Designing a nanobody against a DinB-like domain-containing protein

Target, a DinB-like domain-containing protein from Eubacteriales: MTKEEKISLLQQFELLSHDFDYVLELSDELILYRPLEDAWSIKEQIIHCMEVDIANFHRYRKAIAQPDTPVLSFDQIWTRNLDYQLSDLKMSMELMKLVRSYMVNHLKTIIDSDWTKYAYIHDKKGKVNLEEALNQYIEHVDFHKKLIDRNIELFKSAFPK

Starting nanobody, numbered sequentially along the chain: EVQLVESGGGLVEAGGSLRLSCVASGLDFDLYEMAWFRQVPGQEREFVSHIGASRGITYYADSVKGRFTISRDNAKNAMYLQMNELKPDDTAVYYCAAREFSFDNERDPKNYSFWGQGTQVTVSS

Predicted structure:
Amino acid sequence: MTKEEKISLLQQFELLSHDFDYVLELSDELILYRPLEDAWSIKEQIIHCMEVDIANFHRYRKAIAQPDTPVLSFDQIWTRNLDYQLSDLKMSMELMKLVRSYMVNHLKTIIDSDWTKYAYIHDKKGKVNLEEALNQYIEHVDFHKKLIDRNIELFKSAFPK
Amino acid sequence: EVQLVESGGGLVEAGGSLRLSCVASGLDFDLYEMAWFRQVPGQEREFVSHIGASRGITYYADSVKGRFTISRDNAKNAMYLQMNELKPDDTAVYYCAAREFSFDNERDPKNYSFWGQGTQVTVSS
């Protein structure tokens, strides 16, 4: 990536932190609604994104500090075993914002370095450099935003006025 | 029912160009990552290219990098492969593939849920 592309990517990371703010205005019934027995609620989707943020924070720093070392995939079973429906949604969103702000500030200090030389070895994907890791993470957040929109639509269908 | 339908294959001389299309139905296209694979009879399916669902992040096999360009149009539920500087070694059946977002290796055909029927590309010397 060029320096300009890196700057744009980091700006997008900060903006994504605010894309969930509107959820705090939704009813608890909607936020906690699971469309199917094995499906996630809106709250579970957002807290999952926060947990993935924490895992990715450690991974990107490891890619720089101890390159080419192994990392494990994040297991989705955490949603049920940590009872995300009982977690504090607002605190989780504040944590996401702070983690991303810290990462963006750190990565700005190395904006001129070759980010493709910072990498980790993912147990499913293989070798992943910093540029690939950041792009995949944005795609992951975008995917869950679309799933949240789908949950809203399914709730309206199940509980029409 | 999910359907992926490829088109645009044909016969072309070496150095020529073709554009493949894949039109999807029965799925929420915005949630799906899309890929092209190709297969020569008697061989395993080979990764060609991949495009992400939202940001359009692309991956290419080394053998096609710089010659092939993958793209998508979410309004049309379509994915494309522009193939330039075609070589006889590019002769194969080309398959459209789809999966929801995943951290699994995008180059492994086992990680895709839906497949098209394929379109033949033949490059003559």

All structures and binding effects described here are predicted by computation, and none has been measured.

Variant 1. Q: What does S54→P, in the binder's CDR2, do to the design? A: It scores below the parent sequence. Serine hydrogen-bonds to target E139 and D142, and its backbone also bonds to E139. Proline, which has neither a hydroxyl nor a backbone NH, simply rests against target D142, F143 and K146. Binder G56 picks up a backbone bond to E139, but this apparently does not repay the loss.

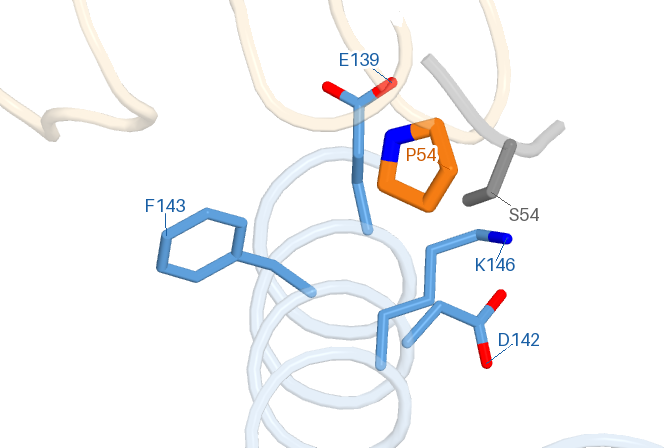
S54→P beside target E139, D142, F143 and K146, with the old side chain gray, the new one orange and target residues blue. Each close-up shows one of several predicted models, with close polar atoms joined by dashes; the discussion ignores those that don't recur across predictions.

Variant 2. Q: How does G52→Y, in the same loop, fare? A: This variant scores above the parent sequence and takes its place. Glycine hardly reaches target E139, whereas tyrosine lies against it and hydrogen-bonds to target Q136. Binder S54 gives up one bond to E139, so filling the space beside these helix residues seems to be worth that cost.

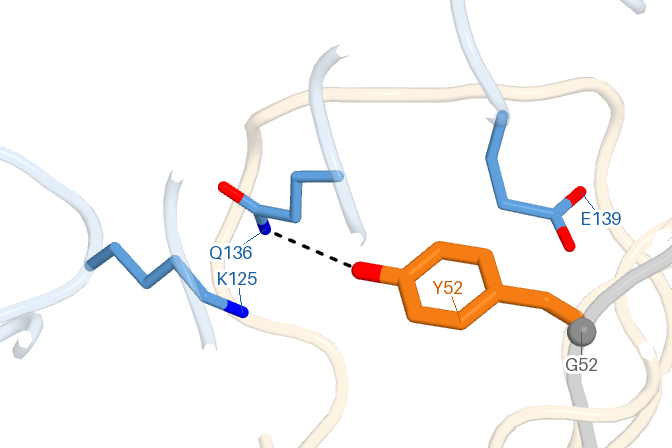
G52→Y with target K125, Q136 and E139.

Variant 3. Q: What happens with D104→L in CDR3? A: It scores above the parent sequence, and the change is carried forward. Aspartate only grazes target K124, while leucine packs against it, and neighbouring binder N105 gains a hydrogen bond to the backbone of target K125. Lysine has a long hydrocarbon stem beneath its charge, which may explain why a nonpolar partner suits it here.

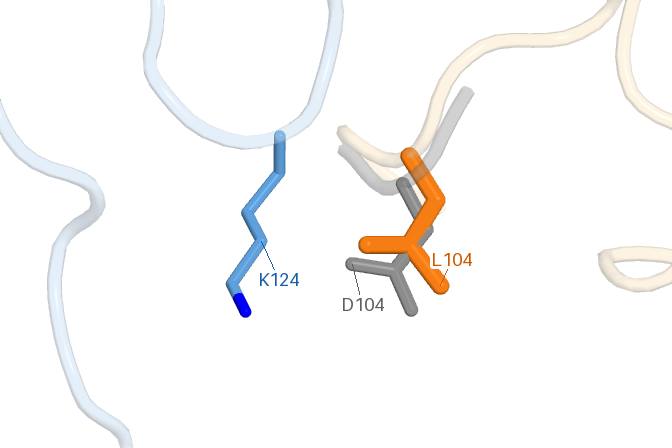
D104→L next to target K124.

Variant 4. Q: Where does S54→A + F101→Q + F103→M, spanning CDR2 and CDR3, land? A: It scores far below the parent sequence. Binder F101 covers target E139, H140 and F143, but glutamine keeps only F143. Methionine loses the contacts that F103 makes with target Q136 and H140, and alanine loses the serine's hydrogen bond to target D142. Removing both rings from around H140 is a plausible cause, although the three changes cannot be separated here.

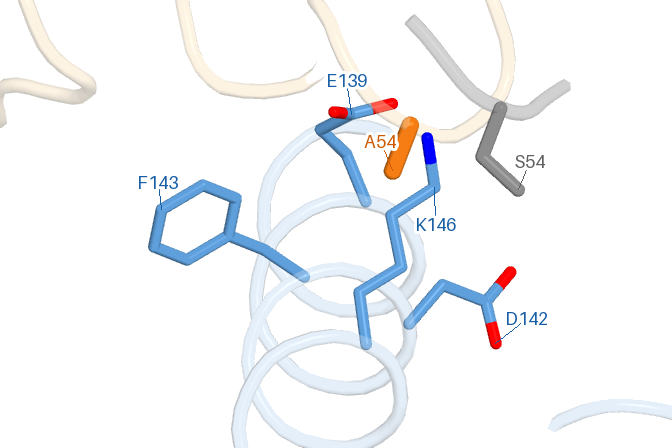
S54→A among target E139, D142, F143 and K146.

Variant 5. Q: How does N105→R in CDR3 compare? A: The variant scores far below the parent sequence. Asparagine sits against target K125 and hydrogen-bonds to its backbone, while arginine makes only glancing contact with K124 and K125. A short, neutral amide probably fits this target loop better than a long, positive side chain placed beside two lysines.

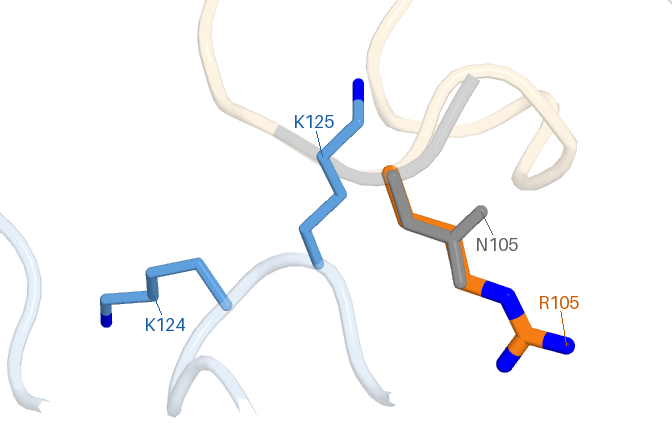
N105→R near target K124 and K125.

Variant 6. Q: What follows from R55→H in CDR2? A: Histidine scores far below arginine. It keeps the packing against target I138 and E139 and the backbone bond to E139, but loses the hydrogen bond to target Q12 and the salt bridge with target D142. Being shorter and mostly uncharged, it likely cannot serve those two partners.

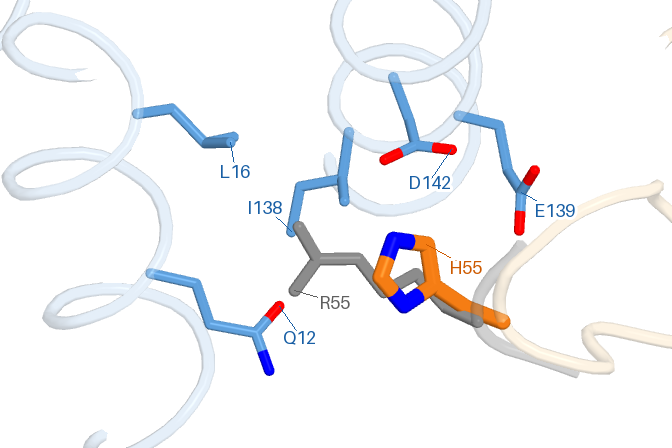
R55→H with target Q12, L16, I138, E139 and D142.

Variant 7. Q: And what about R55→Y? A: This too scores far below the parent sequence. Tyrosine does hydrogen-bond to target Q12, keeps the backbone bond to E139, and lies against Q12, I138, E139 and D142. What it lacks, like histidine, is the salt bridge with D142. Together the two variants suggest that arginine's positive charge is what counts.

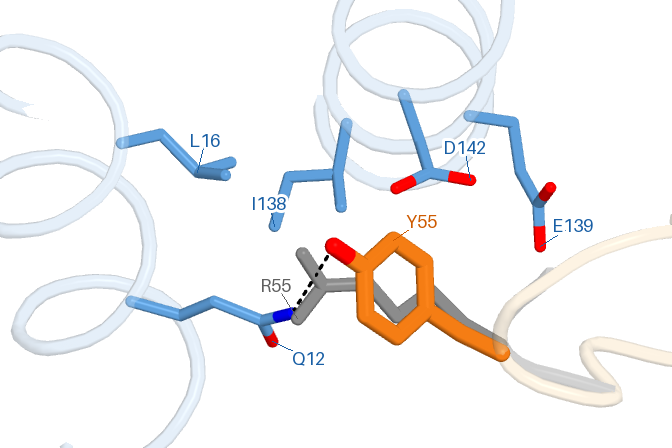
R55→Y with target Q12, L16, I138, E139 and D142.

Variant 8. Q: How does A53→M + F101→T + E106→L, across CDR2 and CDR3, turn out? A: It scores far below the parent sequence. In the parent, binder A53 skims target E139 and K146, F101 rests on E139, H140 and F143, and E106 forms a salt bridge with K125. The variant cannot be placed reliably on the target, so its contacts are unknown. Added bulk, a missing ring and a missing charge could each contribute.

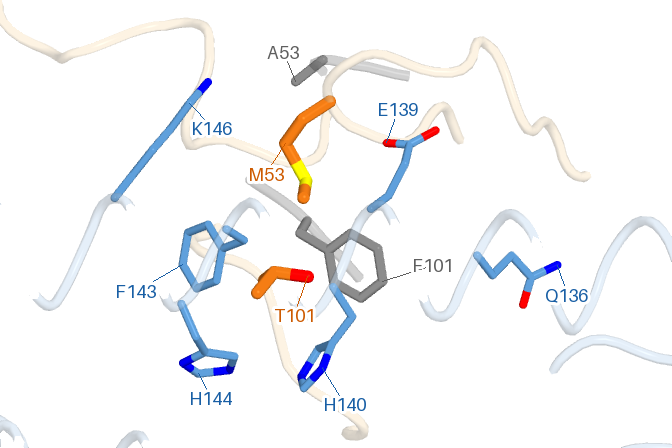
F101→T and A53→M with target Q136, E139, H140, F143, H144 and K146.

Variant 9. Q: What is the effect of F103→T in CDR3? A: The result scores below the parent sequence. Phenylalanine leans on target Q136 and H140, whereas the smaller threonine only brushes H122 and K125. Binder N105 also loses its bond to the K125 backbone, and binder R99 ends up near that lysine's like charge. The ring may therefore both cover target surface and hold CDR3 in position.

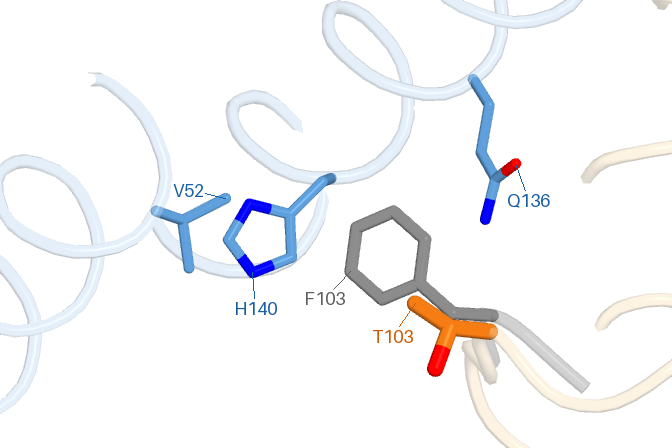
F103→T with target V52, Q136 and H140.

Variant 10. Q: Where does I57→S + T58→A + E100→I, in CDR2 and CDR3, come out? A: It scores above the parent sequence, and all three changes are kept. Their own contacts explain little: binder position 57 still touches target N135, 58 still has no stable contact, and 100 still meets target F143. Elsewhere, binder N105 gains a backbone-to-backbone bond with target K124, and S54 switches a hydrogen bond from target D142 to K146. Isoleucine may suit the nonpolar F143 ring better than glutamate does, but that change is not tested alone.

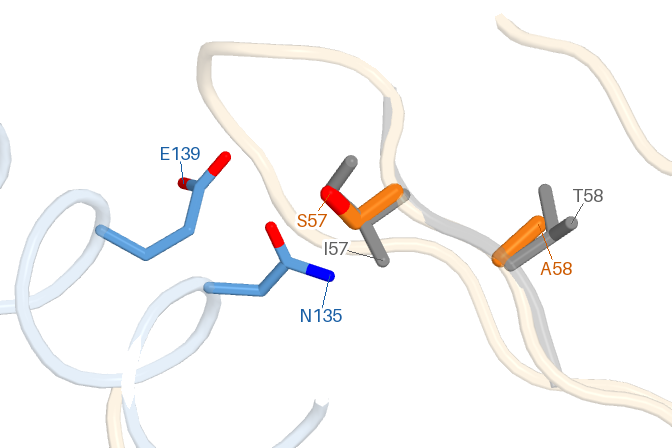
I57→S and T58→A with target N135 and E139.

Variant 11. Q: What does Y52→N in CDR2 bring? A: It scores far below the parent sequence. Tyrosine now packs against both target Q136 and E139, and asparagine reaches only E139. The hydrogen bond from binder S54 also moves back from target K146 to D142. As with the original glycine, a small residue seems unable to span this patch of helix.

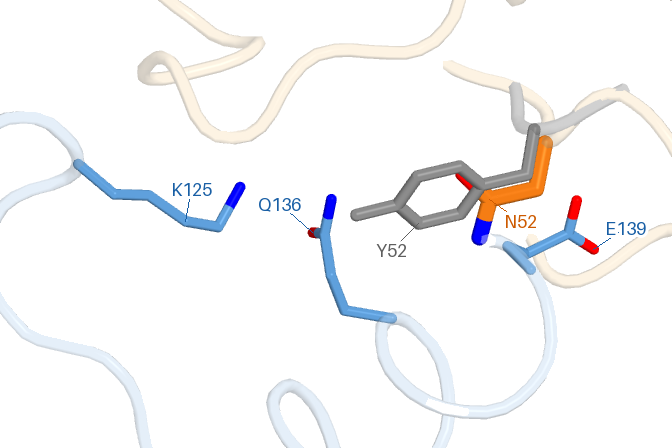
Y52→N with target K125, Q136 and E139.

Variant 12. Q: How does Y52→N + S57→N + Y59→I, all in CDR2, perform? A: The combination scores below the parent sequence. Binder N52 again misses target Q136, N57 keeps the contact with target N135, and I59 loses the tyrosine's packing against target E132 and its hydrogen bond to N135. The drop is smaller than with Y52→N alone, which the contacts do not explain.

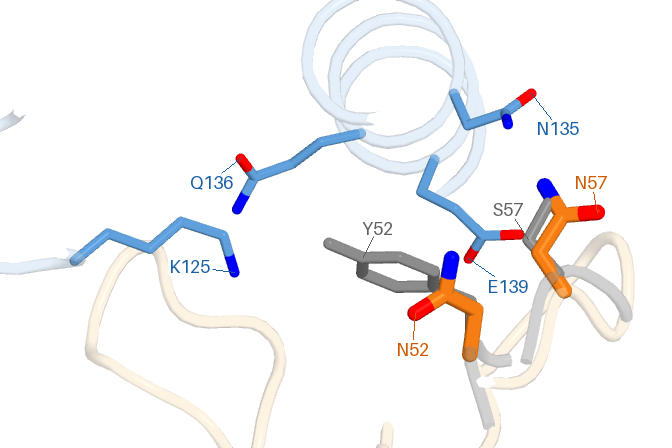
Y52→N and S57→N with target K125, N135, Q136 and E139.

Variant 13. Q: What comes of L31→G in CDR1? A: Glycine scores below leucine. Leucine nestles among target F143, K146 and L147, while glycine scarcely meets K146. Binder D28 and D30 gain salt bridges with K146, though D30 and S54 lose hydrogen bonds to it. The new charge pairs apparently cannot make up for those bonds and the uncovered nonpolar patch.

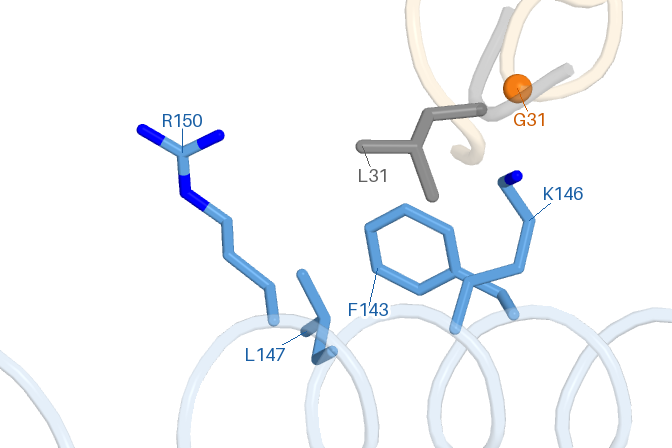
L31→G with target F143, K146, L147 and R150.

Variant 14. Q: What happens when S57→I restores the starting residue in CDR2? A: It scores about level with the parent sequence, which keeps its serine. Both side chains touch target N135, and the position seems to accept either. This suggests that the gain in variant 10 comes from T58→A, E100→I or both.

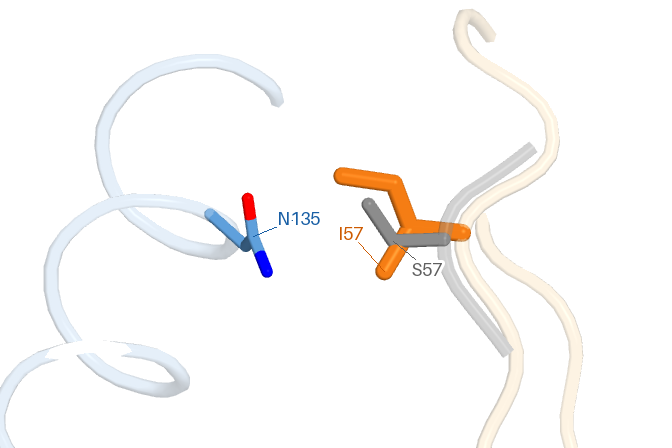
S57→I beside target N135.

Variant 15. Q: How does D30→G + Y52→L + S54→D, across CDR1 and CDR2, fare? A: It scores far below the parent sequence. In the parent, binder D30 contacts target K146, Y52 covers Q136 and E139, and S54 bonds to E139 and K146 while touching D142. No trustworthy arrangement of the complex emerges for the variant. Aspartate at 54 might be repelled by the acidic E139 and D142, but no single change can be blamed.

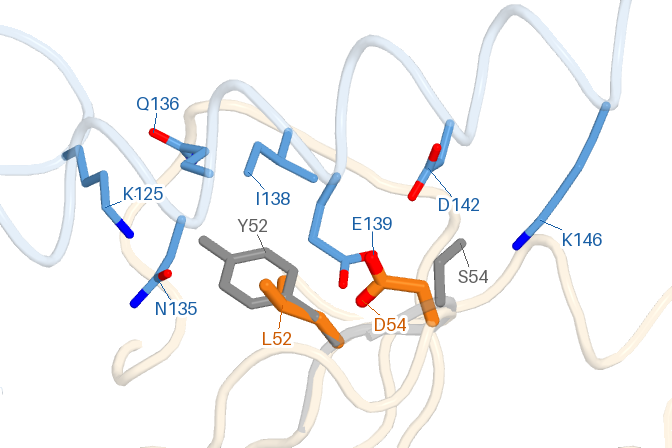
S54→D and Y52→L, laid onto the parent's pose, with target K125, N135, Q136, I138, E139, D142 and K146.

Variant 16. Q: What does S54→G in CDR2 do? A: This variant scores below the parent sequence. Glycine preserves the backbone bond to target E139 but loses the contact with D142 and the hydrogen bond to K146. Serine's small polar side chain therefore appears to matter in itself, and glycine may also loosen the loop.

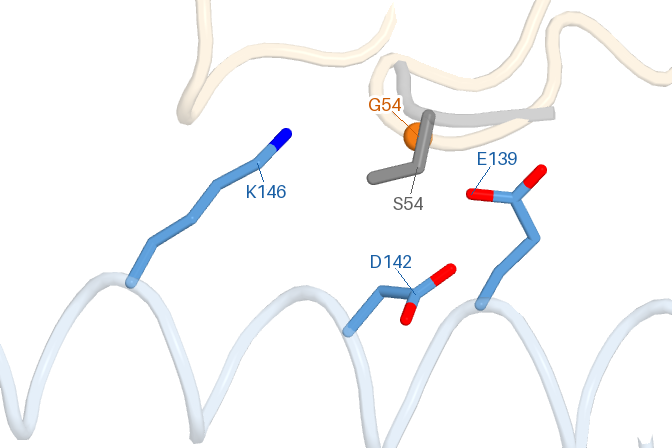
S54→G with target E139, D142 and K146.

The best design overall is variant 10, which carries G52→Y + I57→S + T58→A + E100→I + D104→L. It scores far above the starting nanobody, and its interface is predicted with confidence.

Final sequence: EVQLVESGGGLVEAGGSLRLSCVASGLDFDLYEMAWFRQVPGQEREFVSHIYASRGSAYYADSVKGRFTISRDNAKNAMYLQMNELKPDDTAVYYCAARIFSFLNERDPKNYSFWGQGTQVTVSS

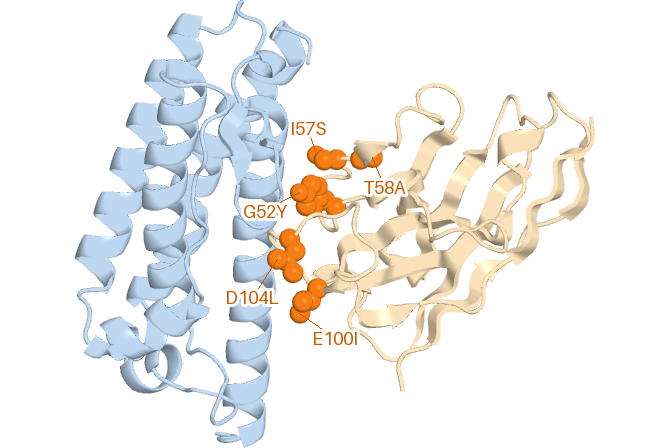
The whole final complex, with the target pale blue, the binder pale orange and side chains that differ from the start as orange spheres.

The predictions favor a binder that covers the target's helical face from E132 to L147 and also holds the loop at K124 and K125. In the binder's CDR2, they favor a large aromatic at 52 against target Q136 and E139, serine at 54, and arginine at 55 paired with target D142. Position 57 takes serine or isoleucine about equally well.

Around target H140, F143 and L147, the preferred design presents nonpolar side chains. Binder L31 and F103 are supported by single changes, while I100 and F101 are tested only in combinations. At the target loop, the predictions favor leucine at binder position 104 and asparagine at 105, with E106 supplying a modelled salt bridge to K125.

For predicted binding, the changes to avoid are shrinking binder L31, Y52 or F103, putting proline or glycine at 54, removing the positive charge at 55, and placing arginine at 105 beside the target's two lysines.